The target is a type II toxin-antitoxin system RelE/ParE family toxin from Verrucomicrobiota.

Target sequence: MSRTLLYHSAIQREIRGILNYYEDISEQLADDFWDELTSAFDYARRFPFLHHFDPSGRRRCNLKRFPYHFLFLVTDLEIKVTVVRHNSRNPDYGALRR

Starting nanobody, numbered sequentially along the chain: QVQLQESGGGLVQAGDSLRLSCAASGRTIYLKTMGWFRQAPGKEREFVAASGSGTIYADSVKGRFTISRNNAKNTVYLQMNSLKPEDTAVYYCVAGILTTDDRARSEDAYDYWGQGTQVTVSS

Predicted starting complex, target first:
């Protein structure tokens, strides 16, 4: 049985901000970011234990083309994405979200 | 960068039906969930229905209201049957980029809001 993918309530705001940023540069960049991010979410859901730990102790997925990563928690039934942030963001930002 | 426009509101009598429409324009590729909230005079805004991975309804409208969606037109519909005076409200279309079913009832789960359309049900 595959795990359910869940999101902390802050994730929508974080993603909306990033999409707006890329849309101002080009619509194609925003679409490319969205495609990579959502594919990465699904990959983390399917193979959570192939992801290394961030210093915060959460599992981490780095995007390849874009300078962003997300952190997530894993249970028997769920994967919960708790923060999407720029690679240069303060590493404490969103790190303790449940 | 997404705009939502509601239509189909009006004045009807108790027992009548209405169909609301909401058309999304702009960068709609990101919209995973669309839905409806309503606000009656003097009350807080409340969830009505959402269409995302599945369909979700407020208990007060189950069996009377049906949400549907035409993705080719980026449009969501709310078929409202057996209307009651208690359904009188401004109905707001909402859309979210990652709104999961467990968050669909929360206002903060939605990124975009329409201006609203008035539905008035007289007794």
């Amino acid at each position: 049985m595959s795990r359910t993918l869940l999101y902390h309530s802050a994730i929508q705001r974080e993603i909306r901000g990033i999409l707006n940023y890329y849309e101002d540069i080009s619509e194609q960049l925003a679409d490319d970011f969205w495609d990579e991010l959502t594919s990465a979410f699904d990959y983390a859901r399917r193979f959570p234990f192939l992801h290394h730990f961030d210093p915060s102790g959460r599992r981490r997925c780095n995007l390849k083309r874009f300078p962003y990563h997300f952190l997530f928690l894993v249970t028997d039934l769920e994967i919960k994405v708790t923060v999407v942030r720029h690679n240069s963001r303060n590493p404490d930002y969103g790190a303790l979200r449940r | 960068q997404v705009q939502l426009q509601e239509s189909g509101g009006g004045l009807v009598q108790a027992g009548d039906s209405l169909r609301l429409s909401c058309a999304a324009s702009g960068r709609t590729i990101y919209l995973k969930t669309m839905g409806w909230f309503r606000q009656a005079p003097g009350k807080e805004r409340e969830f009505v229905a959402a269409s995302g991975s599945g369909t979700i309804y407020a208990d007060s409208v189950k069996g009377r209201f049906t949400i549907s969606r035409n993705n080719a037109k980026n449009t969501v519909y709310l078929q409202m049957n057996s209307l009651k005076p208690e359904d009188t409200a401004v109905y707001y279309c909402v859309a979210g980029i990652l709104t999961t079913d467990d968050r669909a009832r929360s206002e903060d789960a939605y990124d975009y809001w329409g201006q609203g359309t008035q539905v008035t049900v007289s007794s």

All structures here are computed, and effects on binding are inferred from those models rather than measured.

The first design, D111E, is predicted to impair binding. In the nanobody's CDR3, Asp111 hydrogen-bonds to target Gln12 and forms a salt bridge with target Arg16. Glutamate keeps the charge, yet the complex can no longer be modelled reliably, suggesting that side-chain length matters here. The starting design remains the running best.

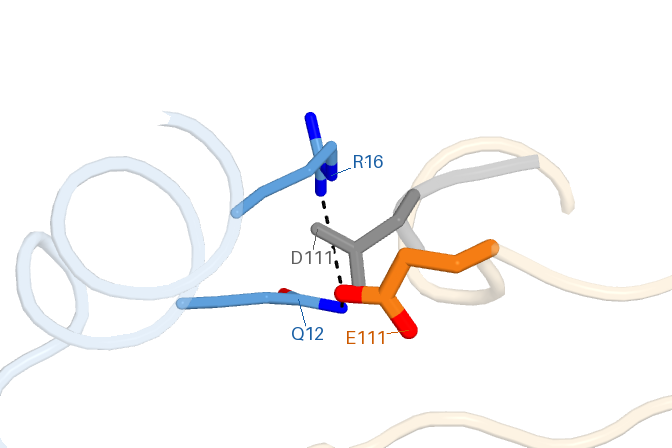
D111E beside target Gln12 and Arg16, with the old side chain in gray, the new one in orange and target residues in blue. The close-ups each come from a single predicted structure, whose polar contacts are dashed; the discussion ignores those that don't recur across predictions.

T100L, also in CDR3, scores far above the starting design and becomes the running best. Both threonine and leucine rest against Tyr7 on a target strand, but the longer side chain may cover the ring better. Binder Leu98 gains contact with target Gln12, while binder Arg103 loses its hydrogen bond to that residue.

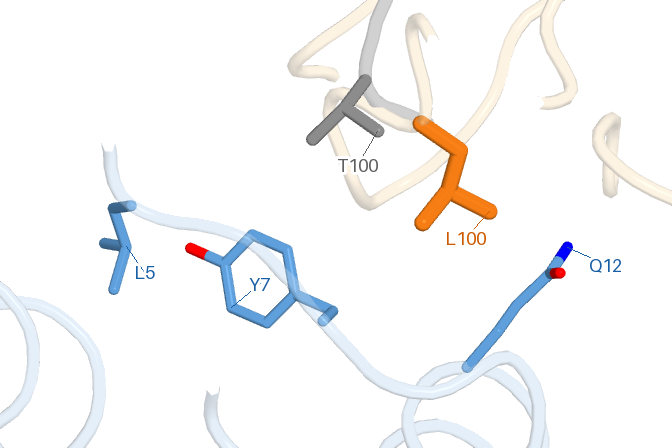
T100L with target Leu5, Tyr7 and Gln12.

The CDR3 pair D108Y/D111N is expected to hurt considerably and is dropped. Binder Asp108 only grazes target Gln12, whereas Asp111 bonds to both Gln12 and Arg16. The swaps remove two negative charges near that arginine and add a bulky ring. No dependable binding pose emerges, and neither swap can be blamed individually.

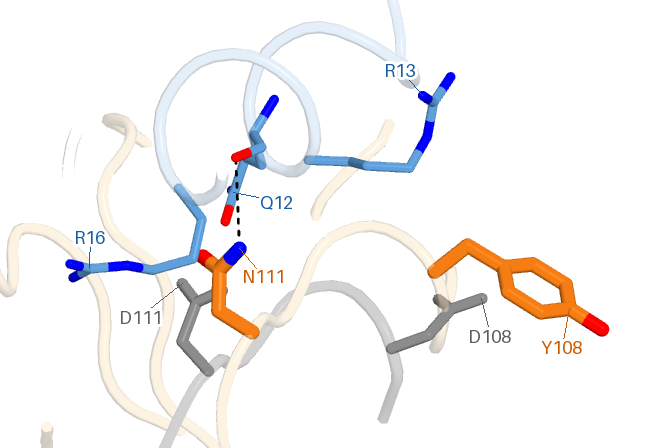
D108Y/D111N with target Gln12, Arg13 and Arg16.

I29V, in CDR1, scores about level with the running best and is not kept. Isoleucine lies against target Asp31, while the smaller valine only brushes Asp31 and Trp34. The salt bridge from binder Asp111 to target Arg16 also disappears, with little apparent cost.

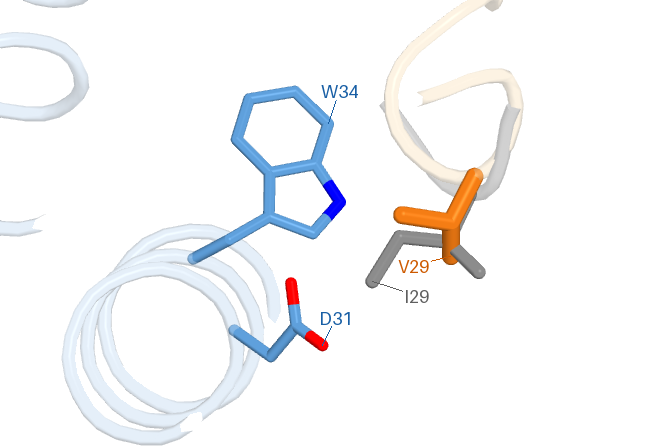
I29V with target Asp31 and Trp34.

G54R/L100R outperforms the running best in silico, and both swaps are carried forward. Binder Arg100 preserves the contact with target Tyr7 and adds hydrogen bonds to the Tyr7 backbone and to Gln12, which leucine's side chain cannot make. Position 54, in CDR2, has no consistent target contact before or after. Arg100 is thus the likelier contributor, although the swaps are not tested separately.

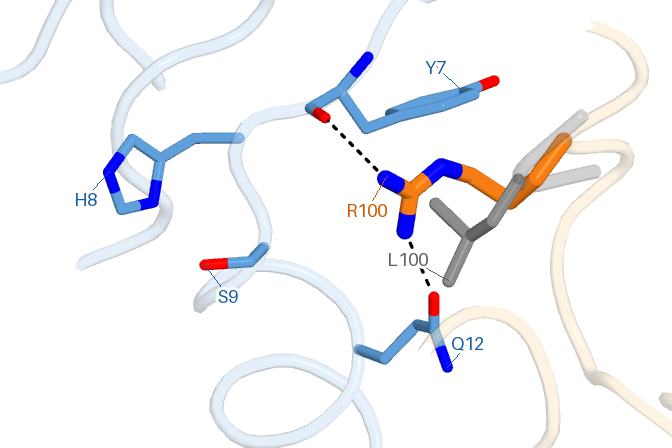
L100R with target Tyr7, His8, Ser9 and Gln12.

T99Y is predicted to improve binding and joins the running best. This CDR3 position only skims target Tyr7 with either side chain, so its own contacts do not explain the gain. The effect may be indirect: binder Arg27 gains a hydrogen bond to the backbone of target Glu27, and binder Ile97 now meets target Gln12.

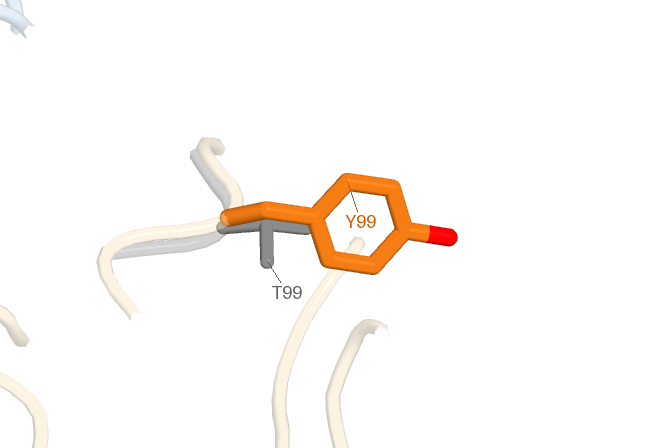
T99Y, with no target residue close enough to be drawn.

R27H/Y30L, in CDR1, underperforms by a wide margin in silico and is discarded. Binder Arg27 forms salt bridges with Glu23, Glu27 and Asp31, an acidic patch on the target's helical surface. Histidine offers hydrogen bonds to Glu23 and Asp31 but no salt bridges. Binder Leu30 retains the tyrosine's contacts with target Leu19 and Trp34 but lacks the hydroxyl needed to bond to Asp31.

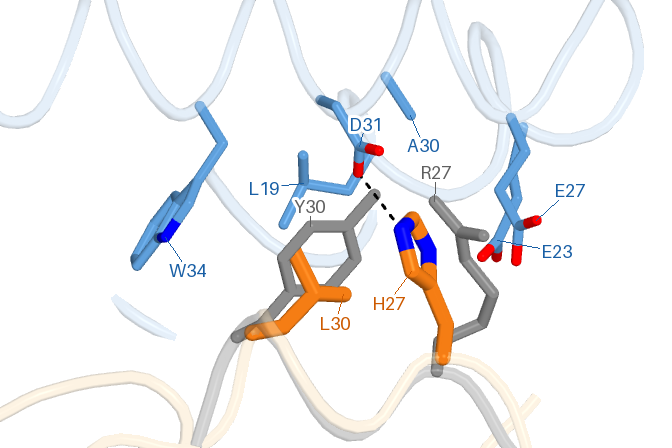
R27H/Y30L with target Leu19, Glu23, Glu27, Ala30, Asp31 and Trp34.

R27H alone scores below the running best and is not adopted. Histidine hydrogen-bonds to target Glu23 and Glu27, but this shorter, mostly neutral side chain again forms no salt bridges. The patch appears to prefer a long, positively charged partner. The larger drop in the preceding design suggests that Y30L adds a cost of its own.

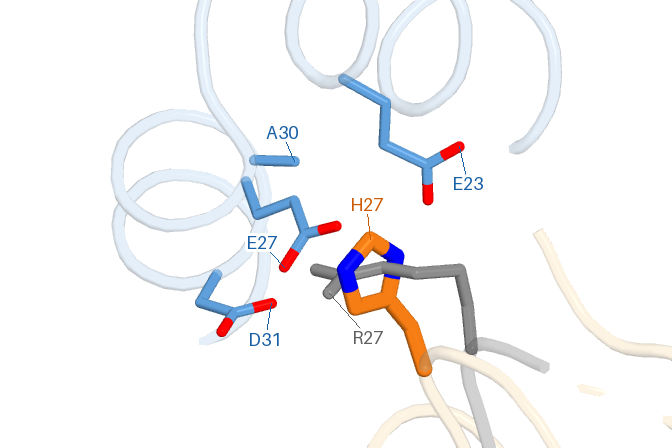
R27H with target Glu23, Glu27, Ala30 and Asp31.

Y99T/D102I is predicted to impair binding severely, so the running best stands. The first swap undoes an earlier gain, and the second replaces a CDR3 aspartate that lies against target Leu6. Although isoleucine might seem a natural partner for leucine, the nanobody cannot be placed with confidence. Earlier designs with Thr99 could be placed, so D102I probably contributes.

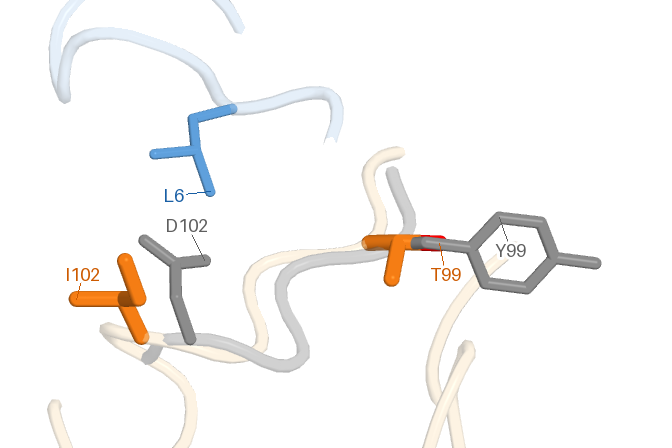
Y99T/D102I with target Leu6.

Y112K, at the end of CDR3, is expected to hurt substantially and is rejected. Tyrosine makes only glancing contact with target Arg16, and lysine brings a second positive charge close to it, probably causing repulsion. Binder Arg100 and Asp111 both lose their hydrogen bonds to target Gln12.

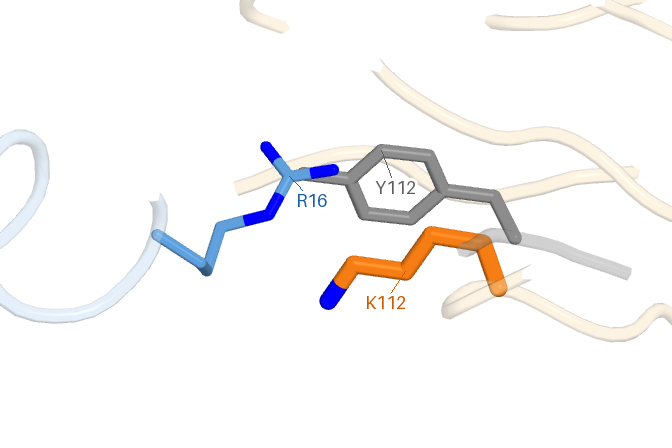
Y112K with target Arg16.

Y30M/D111V scores far below the running best and is set aside. Binder Met30 still contacts target Leu19 and Trp34 but gives up the hydrogen bond to Asp31. Binder Val111 stays against target Gln12 and Arg16, yet a backbone hydrogen bond to Arg16 replaces the aspartate's polar interactions with both. Nonpolar contact appears insufficient, though each swap's share is unknown.

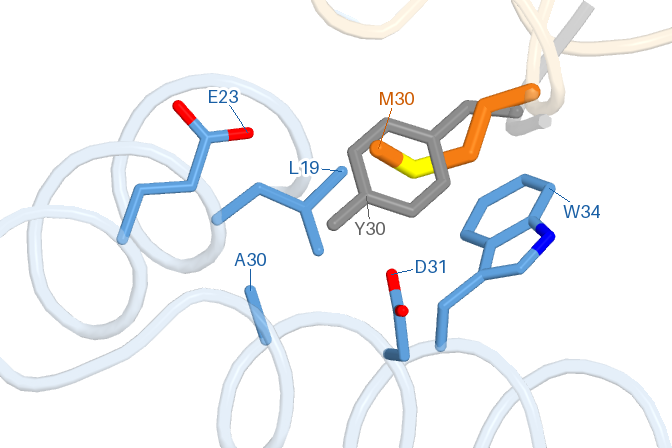
Y30M with target Leu19, Glu23, Ala30, Asp31 and Trp34.

A109T underperforms in silico and is not retained. This CDR3 position goes from marginal contact with target Gln12 to a backbone hydrogen bond with it. However, binder Ile97 and Asp111 no longer fit closely against Gln12, nor binder Arg100 against target Tyr7. The branched threonine may disturb the surrounding loop.

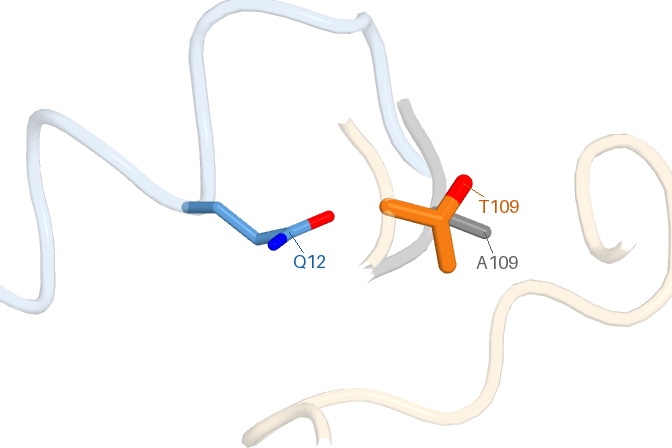
A109T with target Gln12.

I29Y is expected to help and gives a new running best. Where isoleucine reaches only target Asp31, tyrosine spans Asp31, Trp34 and Asp35 and hydrogen-bonds to Asp35. A large ring with a polar tip seems to suit this partly aromatic, partly acidic helix face, where shrinking to valine made little difference.

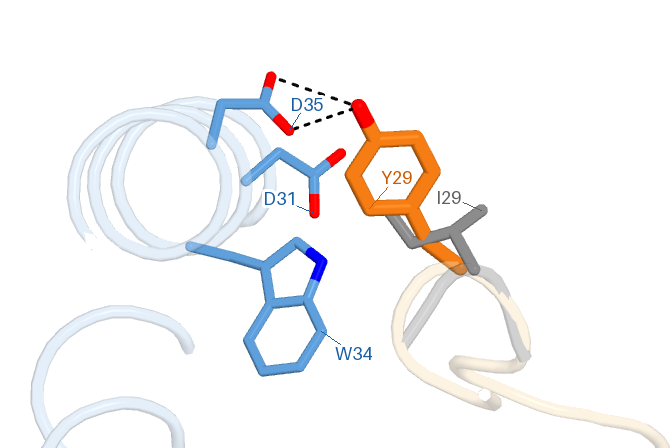
I29Y with target Asp31, Trp34 and Asp35.

Y29F/Y112W scores below the running best, and neither swap is kept. Binder Phe29 touches the same target residues as tyrosine but cannot hydrogen-bond to Asp35. Binder Trp112 makes fuller contact with target Arg16 than its predecessor. The missing hydroxyl is a plausible cause, but a cost from the tryptophan cannot be excluded.

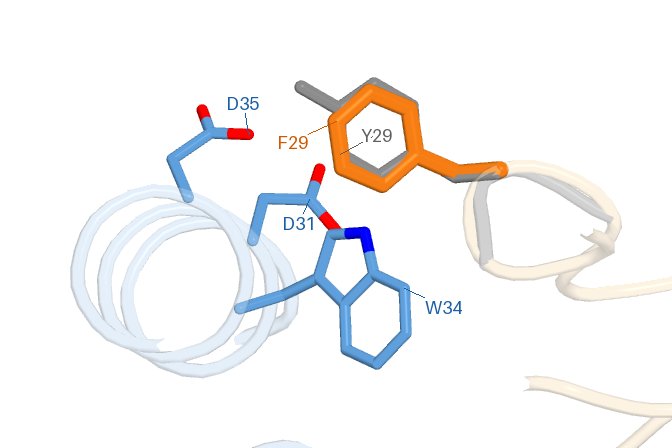
Y29F with target Asp31, Trp34 and Asp35.

D111G is predicted to impair binding greatly and is dropped. In the running best, binder Asp111 lies against target Gln12 and Arg16 and hydrogen-bonds to Gln12. Glycine leaves only a backbone hydrogen bond to Arg16, and binder Arg100 and Asp108 also lose their bonds to Gln12. The aspartate may help organize this polar network.

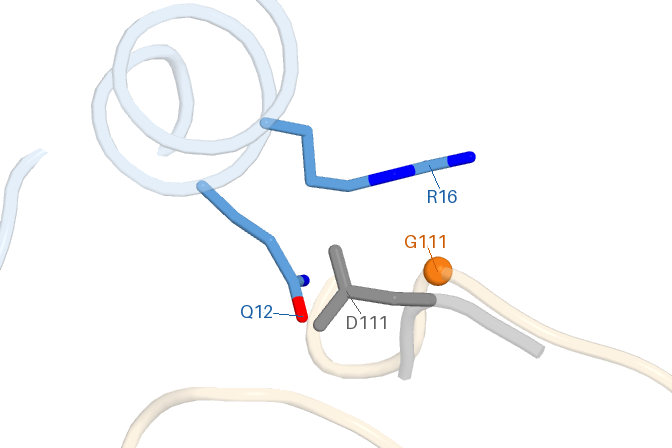
D111G with target Gln12 and Arg16.

L98M, in CDR3, scores well below the running best and is not carried forward. Leucine sits against target Tyr7, Gln12 and Ile15, and methionine keeps these contacts while also reaching Ile11. However, binder Ile97 and Asp108 lose interactions with Gln12. The site may favor leucine's compact, branched shape over additional reach.

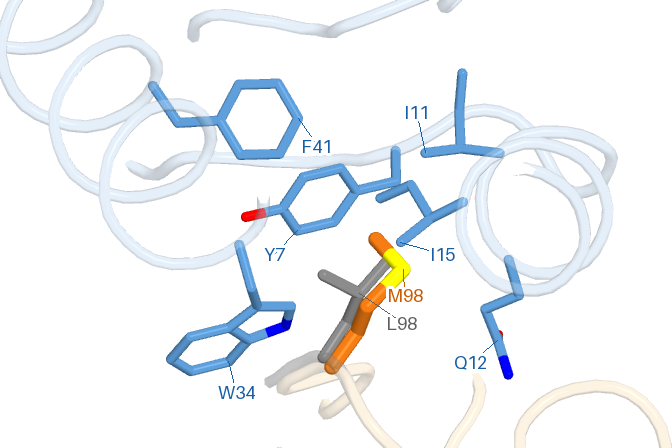
L98M with target Tyr7, Ile11, Gln12, Ile15, Trp34 and Phe41.

Y29L/L98F is expected to hurt markedly and is discarded. Binder position 29 loses the ring and hydroxyl that engage target Asp31, Trp34 and Asp35, while position 98 gains a ring that may crowd Tyr7, Gln12 and Ile15. The modelled pose is too uncertain to assign new contacts or divide the effect between the swaps.

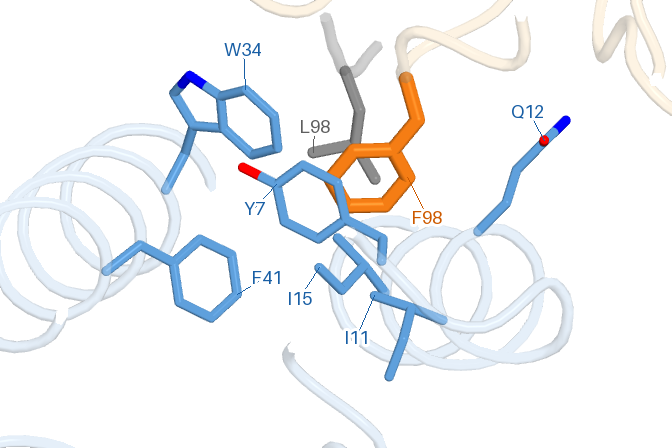
L98F with target Tyr7, Ile11, Gln12, Ile15, Trp34 and Phe41.

The best design overall carries I29Y/G54R/T99Y/T100R relative to the starting nanobody. It scores far above that design, and its interface is predicted with confidence.

Final sequence: QVQLQESGGGLVQAGDSLRLSCAASGRTYYLKTMGWFRQAPGKEREFVAASGSRTIYADSVKGRFTISRNNAKNTVYLQMNSLKPEDTAVYYCVAGILYRDDRARSEDAYDYWGQGTQVTVSS

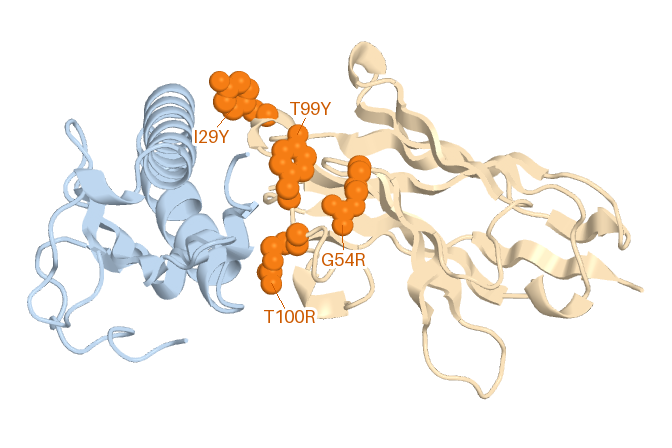
The final complex, with the target in pale blue, the binder in pale orange and side chains that differ from the start as orange spheres.

Against this target, the predictions favor a CDR1 that combines positive charge with hydroxyl-bearing rings. Binder Arg27 pairs with the acidic patch of Glu23, Glu27 and Asp31. Binder Tyr29 and Tyr30 both contact target Trp34, with Tyr29 hydrogen-bonding to Asp35 and Tyr30 to Glu23 and Asp31.

In CDR3, they favor branched nonpolar side chains, Ile97 and Leu98, against target Ile15 and its neighbors, together with a polar network around target Gln12. That network draws on the backbone of binder Asp108 and Ala109, the short acidic Asp111, and the long Arg100, which also lies along target Tyr7. Binder Tyr99 is preferred to threonine for reasons its own contacts do not reveal, and Arg54 has no demonstrated role.

The models argue against removing the charge at binder position 27, losing the CDR1 tyrosine hydroxyls, replacing Leu98 or Asp111 even with similar residues, enlarging Ala109 to threonine, or placing a positive charge beside target Arg16.